# Mutating a nanobody against a CreA family protein

The target is a CreA family protein from Vibrio parahaemolyticus.

Target sequence: MIVLVKEKTSKDIKLNTLVDPEVPGVTCHVASIEADFSLADPSDSSISCRQTGEITPEMITKIDKSKSGEVVFKKSKSVFFKSMKIRRIYDPENQTLMYLSYSTKETSGSFKHSLSTVPLWGTKAYIQPTDAKIN

Starting nanobody, numbered sequentially along the chain: QVQLQESGGGLVQAGGSLRLSCAASGSIKNILLLDWDRQAPGKQRELVATILVGGFELYADSVKGRFTISRDNAKNTVYLQMNSLKPEDTAVYYCNATAREGGGGEKRYWGQGTQVTVSS

Predicted structure:
Amino acid sequence: MIVLVKEKTSKDIKLNTLVDPEVPGVTCHVASIEADFSLADPSDSSISCRQTGEITPEMITKIDKSKSGEVVFKKSKSVFFKSMKIRRIYDPENQTLMYLSYSTKETSGSFKHSLSTVPLWGTKAYIQPTDAKIN
Amino acid sequence: QVQLQESGGGLVQAGGSLRLSCAASGSIKNILLLDWDRQAPGKQRELVATILVGGFELYADSVKGRFTISRDNAKNTVYLQMNSLKPEDTAVYYCNATAREGGGGEKRYWGQGTQVTVSS
């Protein structure tokens, strides 16, 4: 159940649905606070990502598998506000997509992050480990 | 289950350095990230630095260029090297880890904290 809470102080809780553009079988839901005319801290967000469609070997072949991964969503306001990013980082040992929501700027308030993961197990993209050598 | 033990806190003069250590034990292969947080008296706990299992590092703006998070996989230990310390860095520093749990969820585990005091 999603609850929208609206405050009289020009602050809104914003609920976004984001599909990973390189892995469209993954959908992320992001709750954040966004203000029309205030210096509200955009790093106040949470993320939940789930498989909502097929994840294919072609999709996983194309993504950045370096330690830094790649930004799949960025929201910036001004030089006085934090920018929010969502970064996908691939964990090859566990064959898992990691989605990190975080801020890169801080003018006031707290610095936070939120992590959600989507394992490839059970998808067409999962590669059977070498323990398949057990006879 | 993940167990975390911090060490390395103490009293240091402004401009000095300290290295905090966070030794991990238990189901450490399930760790997805490790954080250093801090809490000064009368203030909210704040995230200082993060290192992900793949090596991606994230820092609060207030510590960028002065603090470095690193990992020694052989010792299962994460470090926070704190240089150019300022009185405003005075806080209890907490290590915490987010680890994968059976059934597909994640759980956060906390250390007990270590005091860092920076005198002027």

All structures and outcomes here are computed predictions, not laboratory measurements.

## Leu33→Ser + Asp35→Phe + Gly55→Ser

With Leu33→Ser + Asp35→Phe + Gly55→Ser, the design ranks lower than the start. In CDR1, Leu33 rests against target His113 and Leu115, whereas the small serine only grazes Leu115. Phe35 meets target Leu100 and His113 but cannot replace the aspartate's hydrogen bond to that histidine. Position 55 stays peripheral. The binder shifts, and its Asp37 bonds to the histidine while Thr50 lets go. Disruption around the histidine is a plausible cause, though no mutation is isolated.

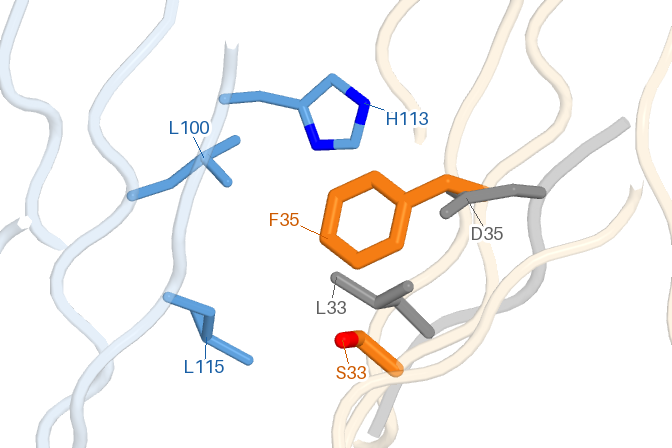
Asp35→Phe and Leu33→Ser beside target Leu100, His113 and Leu115, with old side chains gray, new ones orange and target residues blue. Only one of the repeated predictions is pictured each time, with dashes for its possible hydrogen bonds; the text follows the consensus of the predictions, so the two can differ.

## Glu106→Ile

Glu106→Ile is predicted to be tolerated, ranking about level with the start, which is kept. This CDR3 glutamate hydrogen-bonds to target Thr117, and isoleucine merely brushes it. That bond appears dispensable in this background.

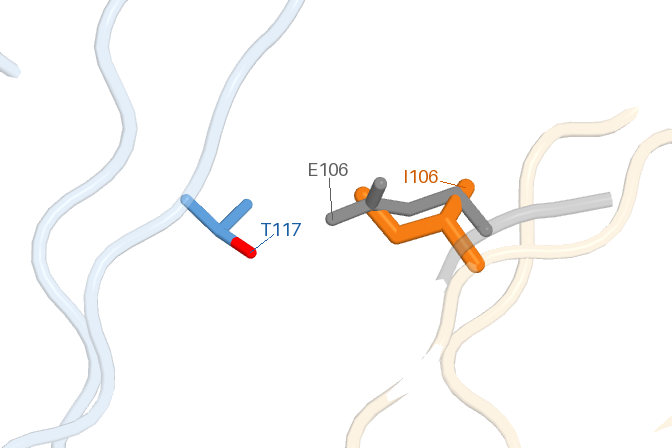
Glu106→Ile beside target Thr117.

## Thr50→Ser + Val53→Arg + Tyr59→Val

Thr50→Ser + Val53→Arg + Tyr59→Val ranks about the same as the start and is not adopted. In CDR2, Ser50 retains a hydroxyl and the hydrogen bond to target His113, but loses threonine's packing there. Arg53 keeps valine's contact with target Met98 and adds salt bridges to target Asp91 and Glu93. Either residue at 59 only skims target Phe111. The salt bridges may be worth little, or the lost packing may offset them.

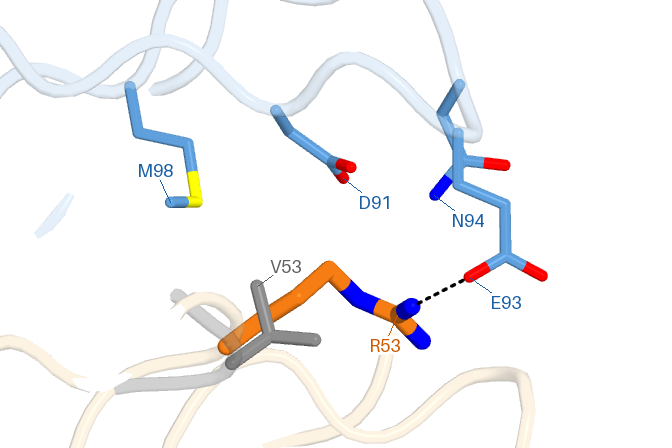
Val53→Arg with target Asp91, Glu93, Asn94 and Met98.

## Val53→Lys + Glu106→Ile + Arg108→Lys

Val53→Lys + Glu106→Ile + Arg108→Lys is predicted to bind far more weakly than the start. Beforehand, Val53 lies against target Met98, Glu106 bonds to target Thr117 and Arg108 just reaches target His113. The variant cannot be placed reliably on the target, so there are no new contacts to explain the drop.

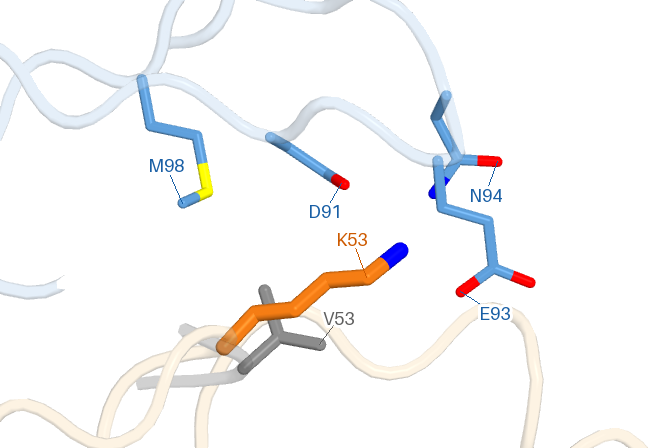
Val53→Lys laid onto the earlier design's pose, near target Asp91, Glu93, Asn94 and Met98.

## Arg108→Lys

Alone, Arg108→Lys leaves the ranking essentially unchanged, and the start remains the best design so far. Arginine's contact with target His113 is marginal, and lysine has no lasting partner. Since Glu106→Ile is also tolerated alone, the previous drop probably comes from Val53→Lys or from the combination.

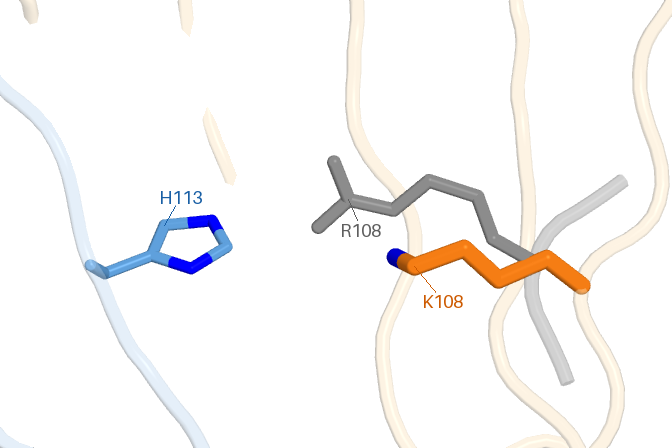
Arg108→Lys near target His113.

## Leu33→Met + Gly54→Thr + Gly105→Ala

Leu33→Met + Gly54→Thr + Gly105→Ala is predicted to bind more tightly than the start and becomes the best design so far. Met33 preserves the packing against target His113 and Leu115. Gly54 hardly reaches target Lys67, but threonine supplies a side chain that settles against target Ile89, Asp91 and Met98. Position 105 has no stable contact either way.

Elsewhere, binder Glu106 and Arg108 gain hydrogen bonds to the backbones of target Thr117 and His113, respectively, while Leu52 leaves target Leu100. Filling the space at 54 is a likely contributor, but the credit belongs to the whole set.

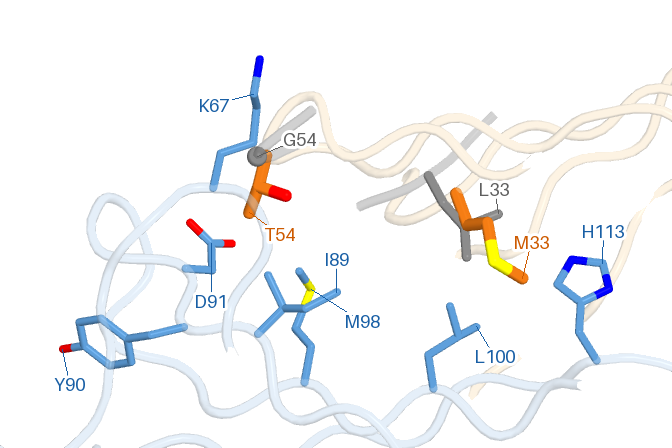
Leu33→Met and Gly54→Thr among target Lys67, Ile89, Asp91, Met98, Leu100 and His113.

## Glu106→Arg

Glu106→Arg ranks far lower than the best design so far. The glutamate now bonds to both the side chain and backbone of target Thr117, and with arginine no dependable binding arrangement emerges. Isoleucine is tolerated here in the starting design, so lost hydrogen bonding may not be the whole story. The long, positive side chain may fit badly, or the glutamate may matter more in this background.

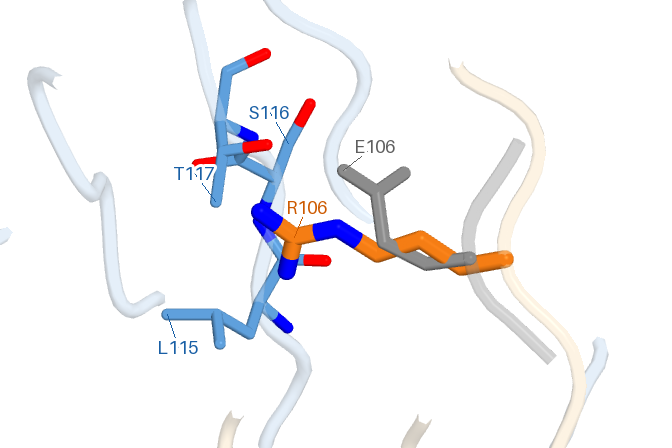
Glu106→Arg laid onto the earlier design's pose, beside target Leu115, Ser116 and Thr117.

## Phe56→Glu

Phe56→Glu is predicted to be severely damaging. The CDR2 ring nestles among target Ser68, Arg87, Ile89 and Leu100. Glutamate keeps the serine contact and forms a salt bridge with the arginine, but abandons both hydrophobic partners. Binder Leu58 also loses target Tyr102, and Arg108 loses its bond to the target backbone. A charge pair apparently cannot pay for uncovering this nonpolar patch.

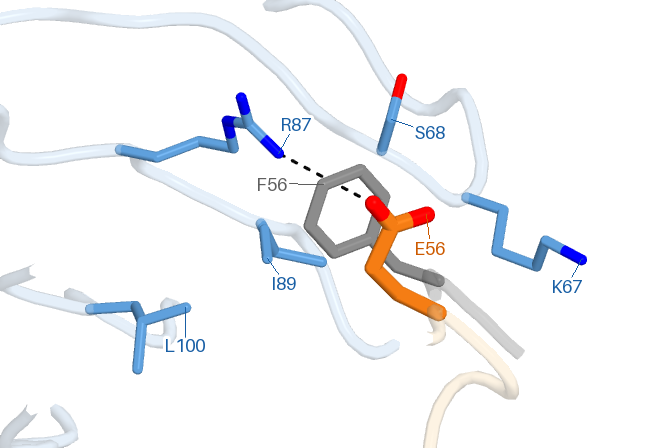
Phe56→Glu with target Lys67, Ser68, Arg87, Ile89 and Leu100.

## Leu58→Ile + Arg100→Gln + Glu106→Gly

By the score, Leu58→Ile + Arg100→Gln + Glu106→Gly is far inferior to the best design so far. Ile58 contacts target Tyr102, as leucine does. The larger change is in CDR3, where Arg100 and Glu106 both hydrogen-bond to target Thr117 and neither replacement does. Losses spread to binder Met33, Thr54 and Arg108. Releasing both links while adding a flexible glycine may loosen the loop.

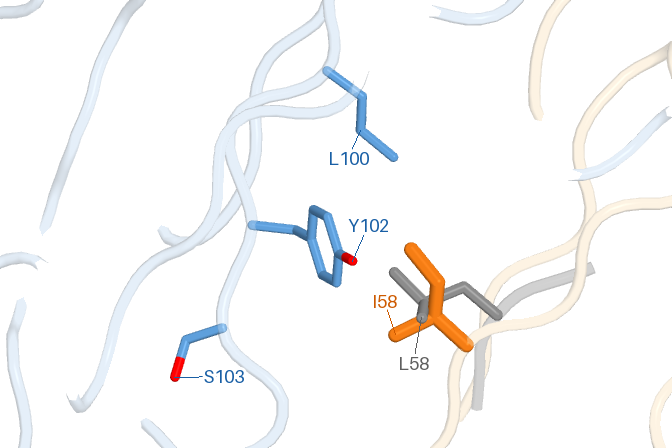
Leu58→Ile near target Leu100, Tyr102 and Ser103.

## Thr50→Gln

The Thr50→Gln design is predicted to bind much worse than the best design so far. Threonine's hydrogen bond to target His113 disappears as the longer glutamine leans on target Leu100, and binder Met33 loses its packing against the histidine too. Serine keeps that bond in an earlier, tolerated combination, which suggests this position needs a short side chain with a hydroxyl.

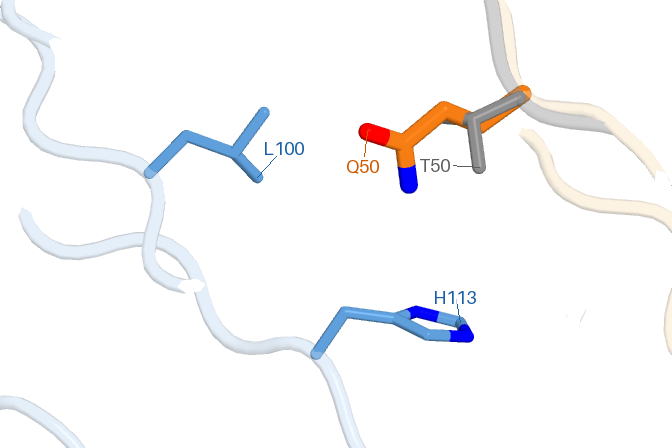
Thr50→Gln with target Leu100 and His113.

## Val53→Thr + Glu57→Thr + Arg100→Leu

Val53→Thr + Glu57→Thr + Arg100→Leu ranks higher than the best design so far, and all three mutations are carried forward. Thr53 keeps target Met98 and adds target Asp91, so a valine-sized residue with a hydroxyl may suit this partly polar spot. Position 57 has no persistent contact before or after. Binder Leu100 trades arginine's bond to target Thr117 for packing against target Asn94.

Binder Leu32 now reaches target Met98, Leu52 regains target Leu100, and Asp61 makes a backbone hydrogen bond to target Glu106. These gains seem to outweigh Thr54 losing target Asp91 and Arg108 losing its bond to target His113, though the mutations' shares are unknown.

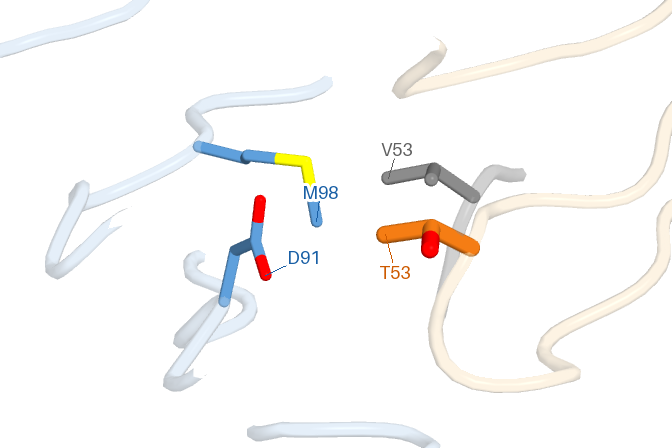
Val53→Thr beside target Asp91 and Met98.

## Thr53→Tyr

Thr53→Tyr is predicted to bind far more weakly than the best design so far. Both residues touch target Asp91, but tyrosine extends to target Glu93 and gives up Met98. Length alone is an unlikely explanation, since arginine keeps that methionine contact in a tolerated combination. The rigid ring may be unable to do the same.

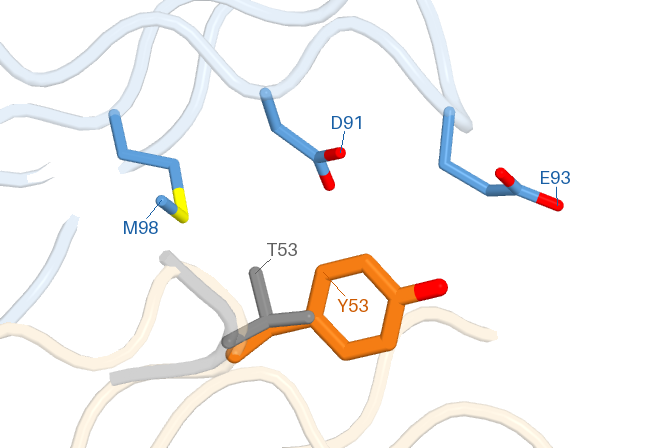
Thr53→Tyr with target Asp91, Glu93 and Met98.

## Tyr59→Val

Tyr59→Val is about equal by the score to the best design so far and is not retained. Both side chains make only glancing contact with target Phe111, so the ring seems to contribute little to the interface.

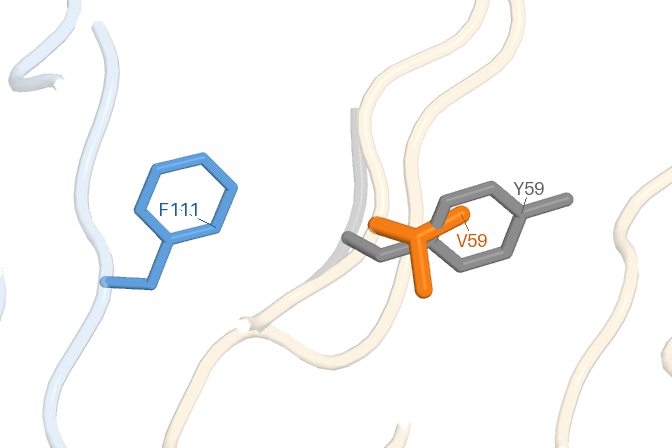
Tyr59→Val near target Phe111.

## Asn30→Gln + Tyr59→Met + Arg108→Asn

Together, Asn30→Gln + Tyr59→Met + Arg108→Asn are predicted to be damaging. Gln30 turns a faint contact with target Asn94 into a hydrogen bond, while positions 59 and 108 lose their light touches on target Phe111 and His113. Binder Leu32 also comes away from target Met98 and Leu115, and Asp61 loses its backbone bond. The new hydrogen bond probably cannot compensate for these losses.

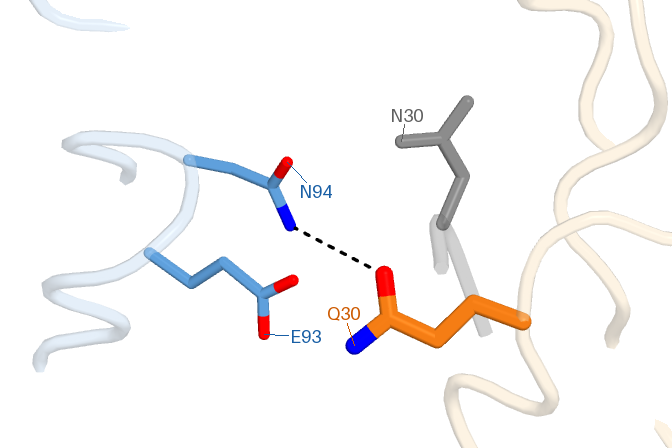
Asn30→Gln beside target Glu93 and Asn94.

## Asn30→Arg

Asn30→Arg is predicted to be advantageous and joins the best design so far. Like asparagine, arginine only grazes target Asn94, and the sole gain is binder Asp35 packing against target His113. The contacts do not really explain the result. Longer-range attraction to the acidic target Asp91 and Glu93 is one possibility.

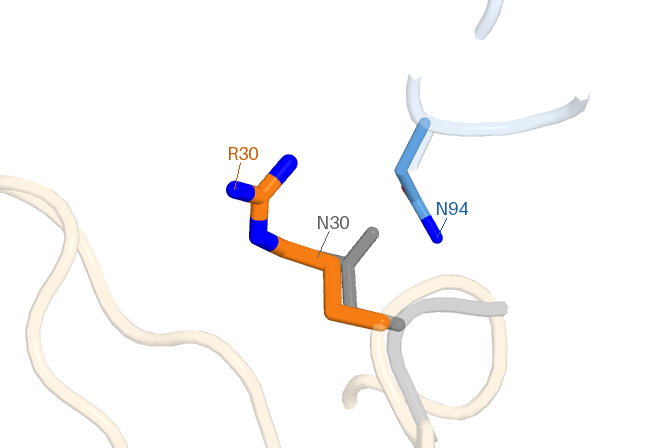
Asn30→Arg near target Asn94.

## Leu32→Trp + Thr53→Ser + Phe56→Ile

Leu32→Trp + Thr53→Ser + Phe56→Ile ranks far lower than the best design so far. All three original residues are engaged: Leu32 with target Met98 and Leu115, Thr53 with target Asp91 and Met98, and Phe56 with the patch around target Ile89. The variant has no trustworthy placement. Tryptophan might crowd the interface while the smaller residues leave gaps, but that is conjecture.

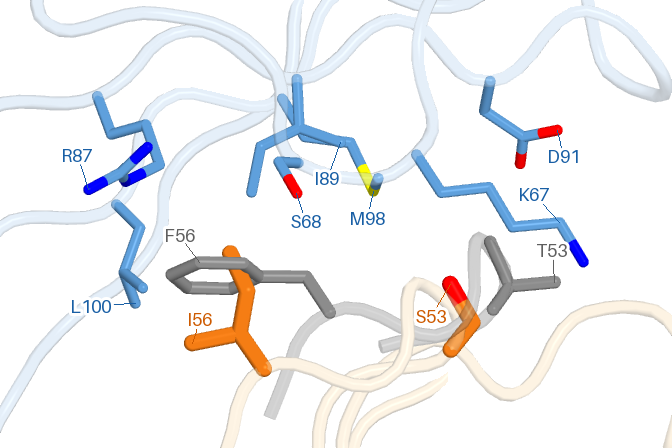
Phe56→Ile and Thr53→Ser with target Ser68, Arg87, Ile89, Asp91, Met98 and Leu100.

## Lys29→Met + Phe56→Tyr + Thr98→Met

Lys29→Met + Phe56→Tyr + Thr98→Met is predicted to bind much worse than the best design so far. The binder changes pose. Tyr56 lands on target Leu115, while binder Met98 takes over target Ser68 and Arg87, formerly partners of Phe56. Position 29 drifts from the edge of target Glu93 and Asn94 toward target Thr104 and Glu106, and binder Leu32 and Asp35 lose their packing. The rearrangement cannot be pinned on tyrosine's extra hydroxyl alone.

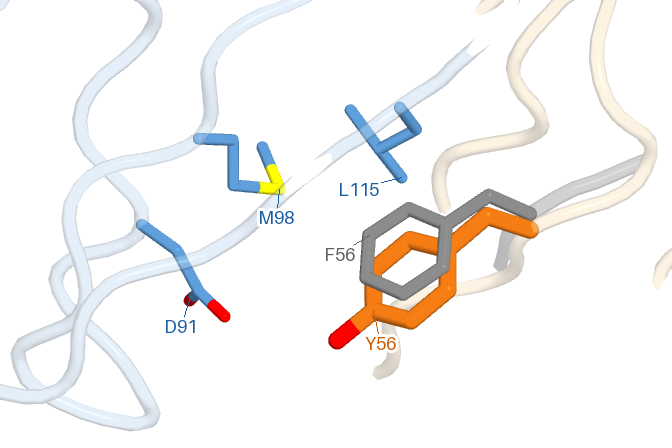
Phe56→Tyr with the old binder laid onto the new pose, near target Asp91, Met98 and Leu115.

## Asn30→Arg + Leu33→Met + Val53→Thr + Gly54→Thr + Glu57→Thr + Arg100→Leu + Gly105→Ala

The best design overall carries these seven mutations. It ranks far higher than the start, and its interface is predicted with confidence.

Final sequence: QVQLQESGGGLVQAGGSLRLSCAASGSIKRILMLDWDRQAPGKQRELVATILTTGFTLYADSVKGRFTISRDNAKNTVYLQMNSLKPEDTAVYYCNATALEGGGAEKRYWGQGTQVTVSS

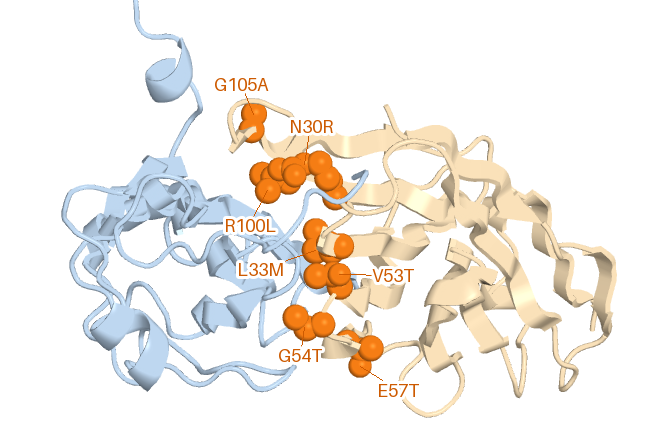
The whole final complex, with the target pale blue, the binder pale orange and side chains that differ from the start as orange spheres.

## What this target wants from a binder

The predictions favor nonpolar cover over the target's strands. Binder Leu32, Met33 and Leu52 share target Met98, Leu100 and Leu115, while Leu47, Leu58 and Ala60 gather around target Phe111. Phe56 sits on target Ile89 and Leu100, and every design replacing it ranks far lower, although only glutamate is tested alone.

Polar contacts are favored at particular points: Asp35 and a short hydroxyl side chain at 50 for target His113, and a CDR3 link to target Thr117, supplied here by Glu106 though dispensable in the starting design. Compact threonines at 53 and 54 appear to suit the mixed surface around target Ile89, Asp91 and Met98. Arginine is preferred to asparagine at 30, while Val59 and Lys108 are tolerated where tested.

The predictions argue against glutamine at 50, tyrosine at 53, glutamate at 56 and arginine at 106 in the binder. More generally, they disfavor giving up hydrophobic packing on this target in exchange for a new salt bridge or hydrogen bond.